Researcher: The target is the tr-type G domain of elongation factor 1-alpha from Pyrobaculum calidifontis. Its sequence is: KPHINLAVVGHVDNGKSTLVGRLLYETGYVDEKAFKEIEEMAKKMGKEDFAFAWILDRFKEERERGVTIEATHVGFETQKLFITIIDLPGHRDFVKNMIVGASQADAALFVISARPGEFETAIGPQGQGREHLFLIRTLGIQQLVVAVNKMDAVNYDQKRYEQVKAEVSKLLKLLGYDPSKIHFVPVSAIKGDNVRTKSPNTPWYQGPTLLEVLDTFQPPPR

The starting design is an 89-residue minibinder: SVLDKFTDDQLSRVLADVFLGFVQYAIEVHGFDPDDDSAVDFFFRPSEWDEDDEDFVFNLIRDAARNNGVDLDDDQVQEFLDILIEILQ

Modelled complex:
């Protein structure tokens, strides 16, 4: 299978880690026994909704212990692709990476919360969402999907989804993207809506699931 | 829009050159620490730029565009700058 490097970006607390954990779960990266252990621990702590974010945290903790070099990569398969998740550099390392042309990302997943307050902070002045979209543009990343996350928190409201889509589309257009070529997938990372399977909670949404969009990305030529 | 004068690759390179050039300028002129995020943070806060900062960005845009194969007149450079500020805030 061809290989894609995917940058997963978005403002803090918009559910990036939970969505990555959900993707790993839905694609079989985490076996059922391991997930059940994490889920049971989360229930005992009264934090059941955090189980998917804890999948990613557990993986990072194992890397920090230096168990293997191979554990430095987070990745999963779609039907057509191997996808490796890569981090964009933080602000202090960003300059260095641009100078050396260090971006290895072939595509980006932009995660944006639909929850009131969280959306406005992420896309507003000095919001990390706005900064990350600018950075993606400067790195020449042309393949982008937007996950409109936390739809469960707004009771899967179509008008809220459309509002978020319209506002992000304005910014993408200013950056020189064509928003009509970009999928905006209404998802719930904690509930799984529209990640692997279409959600009955969004009957008004006729587009692809997040995994289906990811499967359409093209590897670099060669 | 002035952005229509660029291919996707040209626009990416121009935006990268403007960003890097401004960060270097901010370090040299405003004394920001090159080892932390202060100069990058300043780029993302165009409301804090003074007239000299805007004049620098104006010329940086023209030079970056030319170096990447696009000649812009003063009105087009200003349009680009206005779009950039709108993106950043």

Where does it sit?

Modeller: All the structures and outcomes here are computed, not measured. The binder covers a mostly helical site, including target residues from His91 to Ile99, Arg130 to Thr138 and Lys170 to Leu175, plus nearby loops. Each candidate is a mutation of the template, the best design so far.

Researcher: What does binder Ile87 to Leu do?

Modeller: Ile87, in helix 4, touches target Phe134, Leu171, Leu174 and Leu175, and its backbone hydrogen-bonds to Arg130. The mutation is predicted to weaken binding. Leucine keeps all but the Leu171 contact, suggesting that isoleucine's branching fits this hydrophobic patch better.

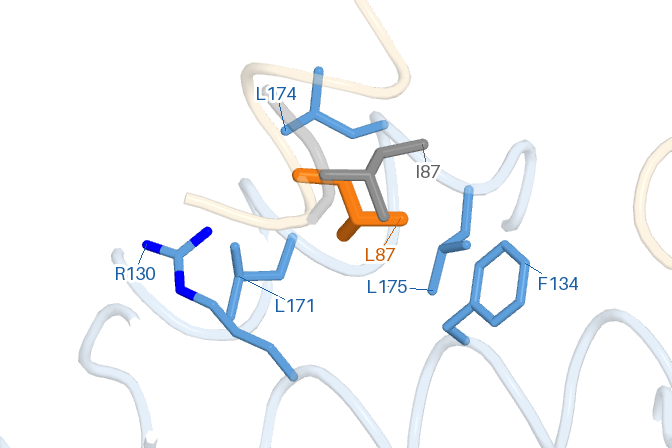
Ile87 to Leu, with the old side chain gray, the new one orange, and target Arg130, Phe134, Leu171, Leu174 and Leu175 blue. In every panel, a dashed line is a polar contact in that particular model; some don't hold up in repeat predictions, and the text doesn't count them.

Researcher: Binder Asp37, in helix 2, lies against target His91 and Arg92. What about Asp37 to Pro?

Modeller: Predicted binding weakens. Proline makes no lasting target contact, and the binder sits differently, perhaps because proline constrains the helix backbone.

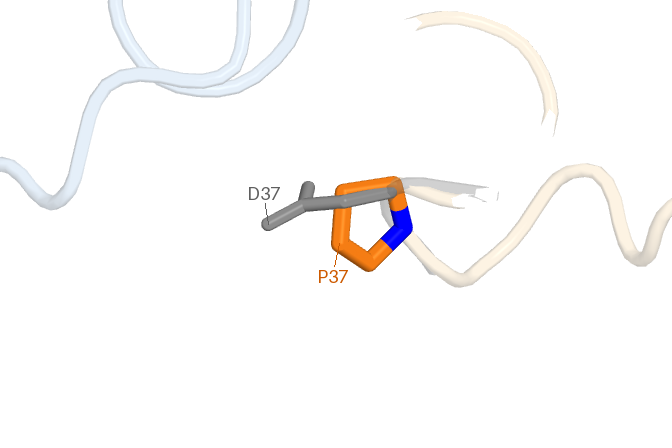
Asp37 to Pro, with the old binder laid onto the new pose.

Researcher: And Glu86 to Asn, in binder helix 4?

Modeller: Glu86 touches target Leu174 and hydrogen-bonds through its backbone to Arg130. This candidate is expected to bind more weakly. Those contacts disappear and the pose changes, possibly because asparagine is shorter and less suited to a helix.

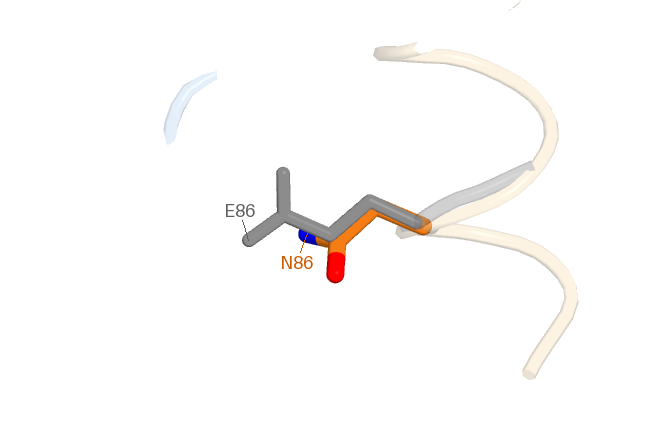
Glu86 to Asn, with the old binder superimposed on the new pose.

Researcher: In helix 1, binder Leu11 rests against target Arg137. How does Leu11 to Glu fare?

Modeller: It is predicted to weaken binding, despite a new salt bridge to Arg137. Binder Ser12 loses a hydrogen bond to that arginine, while gaining bonds to the backbones of target Thr138 and Gly140. The gains may not repay the cost of stripping water from a charge.

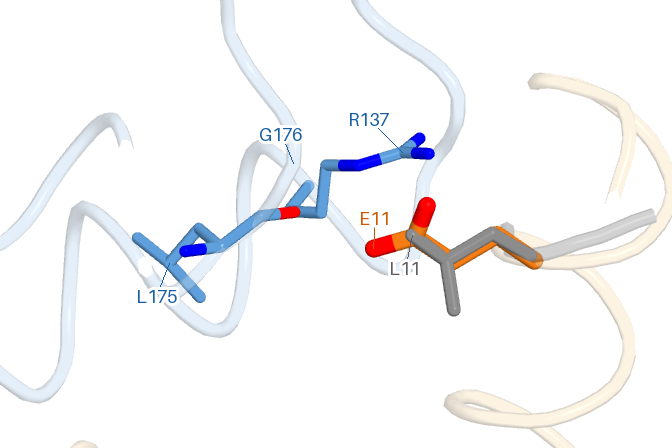
Leu11 to Glu, beside target Arg137, Leu175 and Gly176.

Researcher: Further along that helix, Leu15 touches target Thr138. What about Leu15 to Lys?

Modeller: Predicted binding is far weaker. The binder cannot be placed reliably, so the new contacts are unknown. Putting a charge into a hydrophobic part of the interface is a plausible cause.

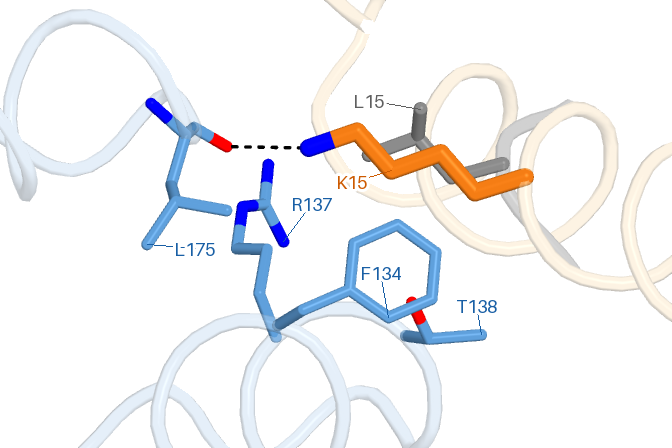
Leu15 to Lys, with target Phe134, Arg137, Thr138 and Leu175.

Researcher: Arg45, in a binder loop, leans on target Gln126. What happens with Arg45 to Gly?

Modeller: The mutation is predicted to weaken binding. Glycine has no stable contact with the target, and the pose shifts. Removing the side chain may both release the contact and loosen the loop.

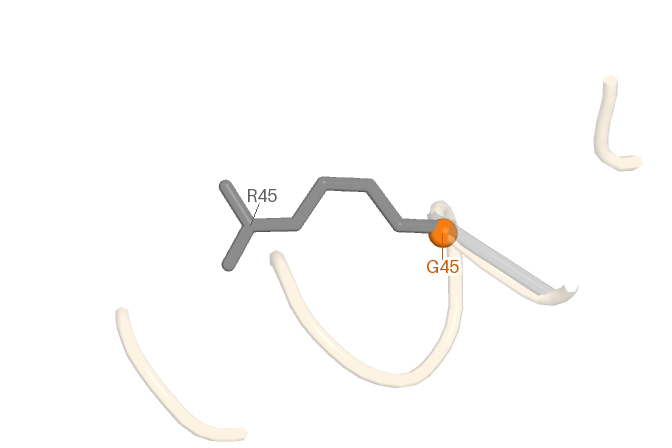
Arg45 to Gly, with the old binder overlaid on the new pose.

Researcher: Back at the binder position touching target Arg130 and Leu174, what does Glu86 to Leu do?

Modeller: Modelled binding weakens. Leucine preserves both the backbone hydrogen bond and the packing, so the contacts do not explain the loss.

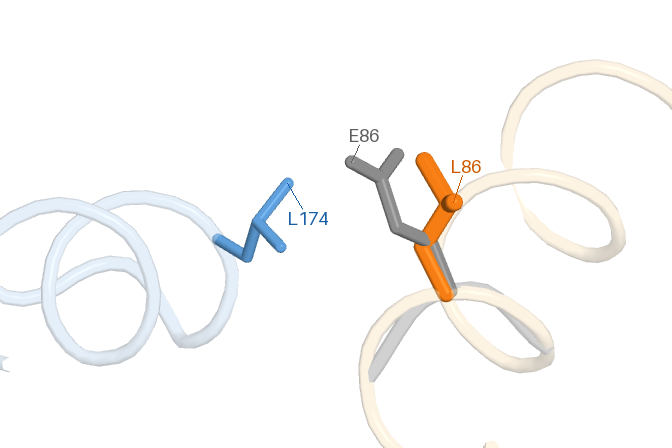
Glu86 to Leu, beside target Leu174.

Researcher: Binder Phe43, in helix 2, meets target Phe134. What about Phe43 to Met?

Modeller: That is expected to weaken binding. Methionine only grazes Phe134. New contacts appear elsewhere, including binder Phe44 against target His91, but they apparently cannot replace the packing between aromatic rings.

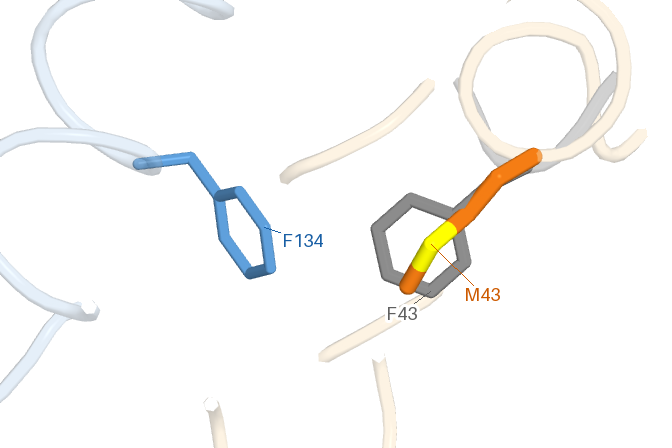
Phe43 to Met, next to target Phe134.

Researcher: And its neighbour, Phe44 to Leu?

Modeller: Phe44 lies against target Glu131, Phe134 and Leu135. The mutation is predicted to weaken binding greatly. Leucine touches target His91 and Glu131 but misses Phe134 and Leu135. Binder Phe19 also loses target Phe134, and binder Arg45 loses target Gln126, so the large ring probably supports the surrounding interface.

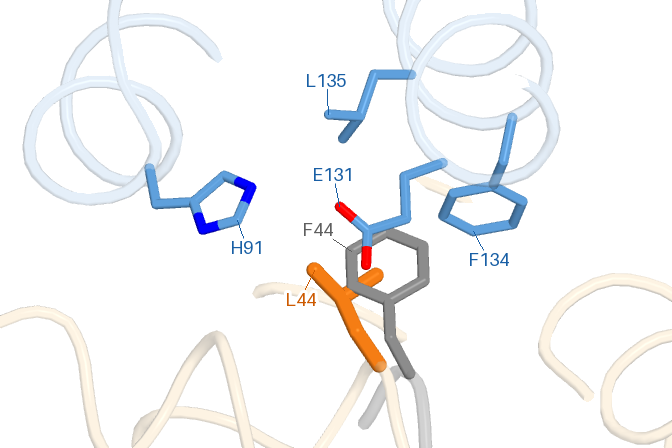
Phe44 to Leu, among target His91, Glu131, Phe134 and Leu135.

Researcher: Binder Leu20, in helix 1, contacts target Met98 and Ile99. What does Leu20 to Ile do?

Modeller: It is predicted to strengthen binding, and this candidate replaces the starting design as the template. Isoleucine keeps those contacts and adds target Val95. Branching nearer the backbone seems to suit this nonpolar surface.

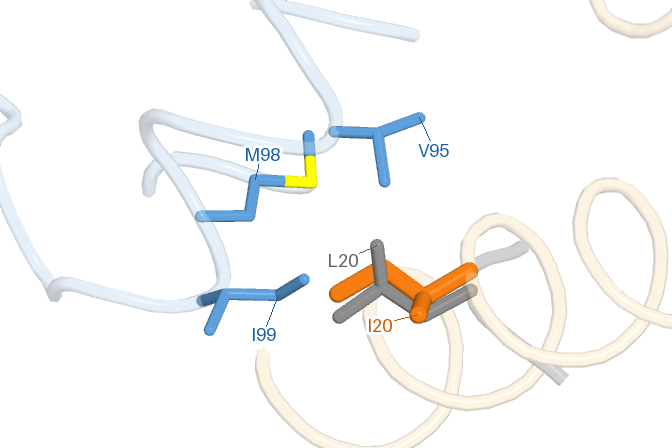
Leu20 to Ile, with target Val95, Met98 and Ile99.

Researcher: On this template, what about Arg45 to Gly, at the binder's contact with target Gln126?

Modeller: Here predicted binding weakens sharply. Glycine hardly reaches Gln126, binder Asp8 and Ser12 lose hydrogen bonds to target Arg137, and binder Val23 leaves target Val95. Both glycine candidates suggest that Arg45 helps seat the whole binder.

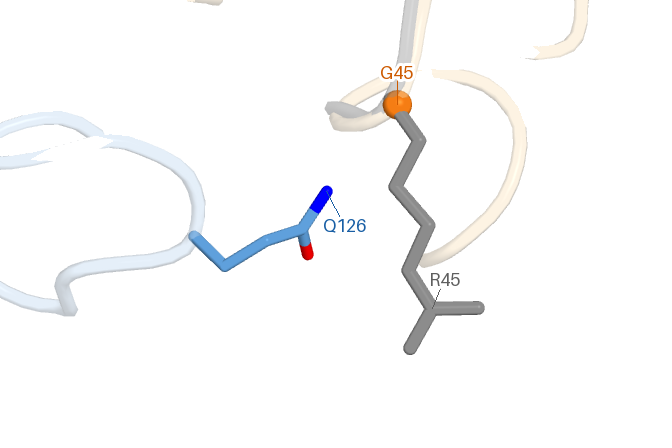
Arg45 to Gly, near target Gln126.

Researcher: Binder Leu15 now rests on target Phe134. How does Leu15 to Ile fare?

Modeller: It is expected to weaken binding greatly. Isoleucine touches target Phe134, Arg137 and Thr138, so the contacts offer no clear explanation. Its branching may fit poorly at this point in the helix.

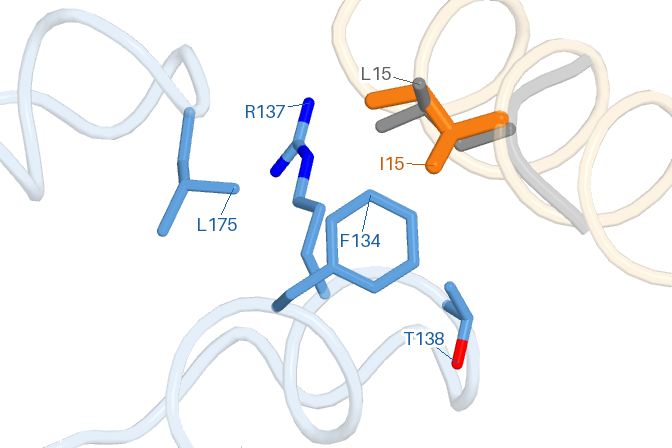
Leu15 to Ile, with target Phe134, Arg137, Thr138 and Leu175.

Researcher: Beside it, binder Ala16 just brushes target Met98 and Thr138. What about Ala16 to Arg?

Modeller: Predicted binding strengthens, so Arg16 joins Ile20 in the template. Arginine packs against Met98, although binder Asp8 loses contact with target Gln142. The long hydrocarbon stem probably covers surface that alanine can scarcely reach.

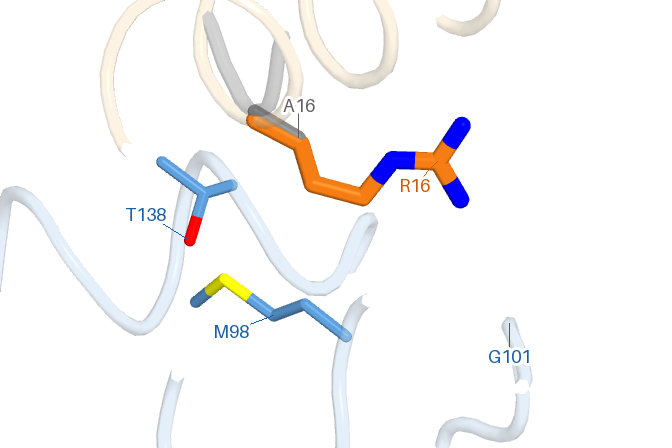
Ala16 to Arg, beside target Met98, Gly101 and Thr138.

Researcher: What does binder Leu11 to Gln do to its packing against target Arg137?

Modeller: Predicted binding is about the same, and the template keeps leucine. Glutamine hydrogen-bonds to Arg137 while binder Ser12 loses a bond to it, and binder Arg16 reaches target Thr138. The gains and losses may cancel.

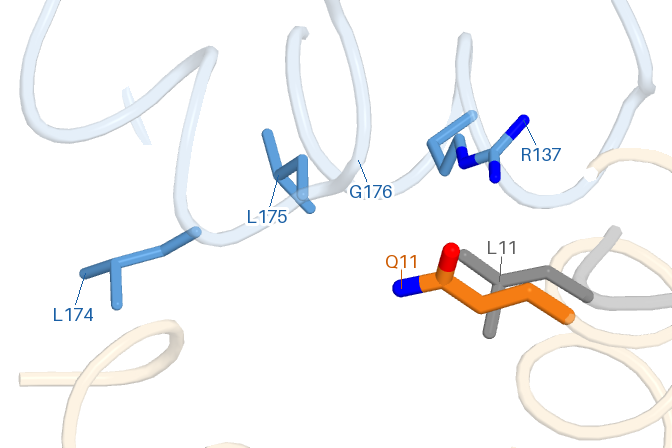
Leu11 to Gln, with target Arg137, Leu174, Leu175 and Gly176.

Researcher: Binder Asp41, in helix 2, hydrogen-bonds to target His91. What about Asp41 to Asn?

Modeller: That leaves modelled binding essentially unchanged, so Asp41 stays. Asparagine also bonds to His91, which suggests the negative charge is dispensable here.

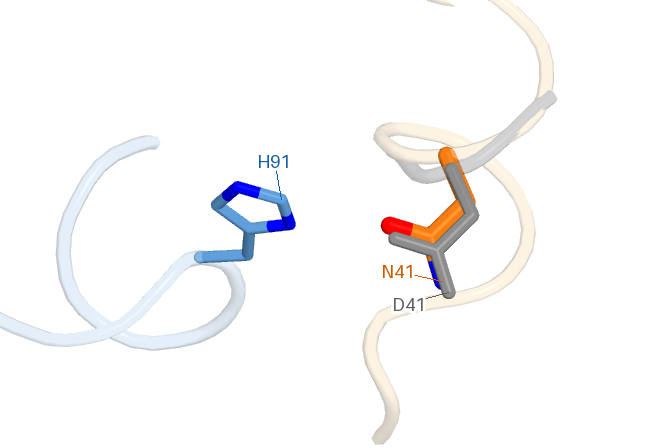
Asp41 to Asn, next to target His91.

Researcher: And binder Leu15 to Phe, where leucine contacts target Phe134?

Modeller: The mutation is predicted to strengthen binding and enters the template. Phenylalanine lies against target Phe134 and Arg137, while binder Leu11 loses its Arg137 contact. Binder Arg16 gains target Thr138, and binder Ile87 gains target Leu171. Since isoleucine is also hydrophobic, the benefit likely comes from the ring's size and flat shape.

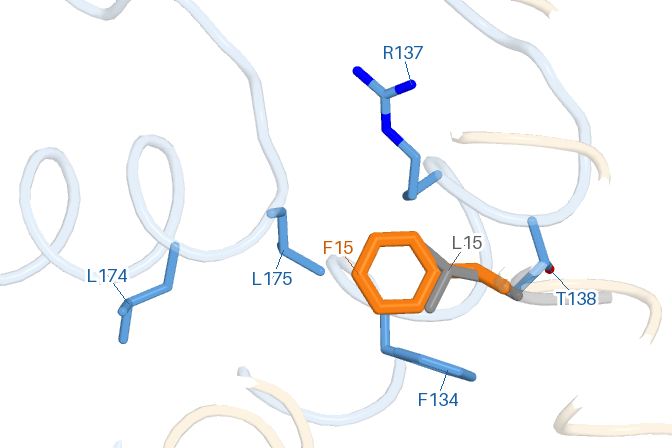
Leu15 to Phe, among target Phe134, Arg137, Thr138, Leu174 and Leu175.

Researcher: Which design is best overall?

Modeller: The one combining Leu20 to Ile, Ala16 to Arg and Leu15 to Phe. It is predicted to bind far more strongly than the starting design, with a confidently modelled interface. Its sequence is: SVLDKFTDDQLSRVFRDVFIGFVQYAIEVHGFDPDDDSAVDFFFRPSEWDEDDEDFVFNLIRDAARNNGVDLDDDQVQEFLDILIEILQ

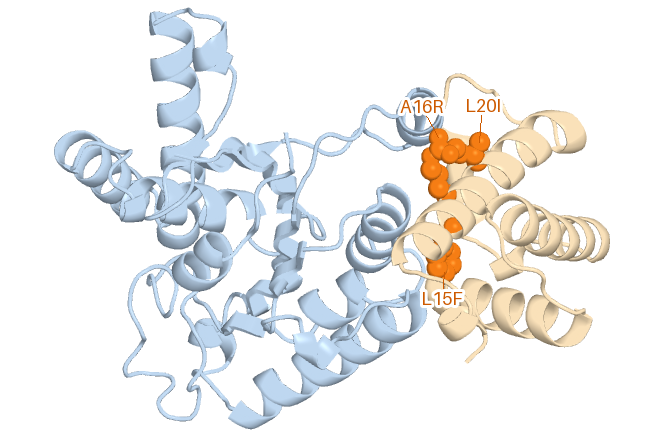
The final complex, with the target pale blue, the binder pale orange, and binder Phe15, Arg16 and Ile20 as orange spheres.

Researcher: What does this target want from a binder?

Modeller: The predictions favor closely fitted hydrophobic packing around target Phe134, with aromatic rings at binder positions 15, 43 and 44 and isoleucine at 87. Binder Phe19, Leu84 and Leu88 also line that patch, though no candidate varies them. Against the target helix bearing Met98, they favor isoleucine at binder position 20 and arginine's long side chain at 16.

Around this core, the preferred binder keeps Asp37, Arg45 and Glu86, along with the hydrogen bonds from Asp8 and Ser12 to target Arg137. Binder position 41 accepts aspartate or asparagine, and 11 accepts leucine or glutamine.

The predictions disfavor a binder with glutamate at 11, lysine at 15, proline at 37, glycine at 45, or smaller replacements for the rings at 43 and 44. Even leucine and isoleucine are not interchangeable: of the pair, isoleucine is favored at 20 and 87, but strongly disfavored at 15.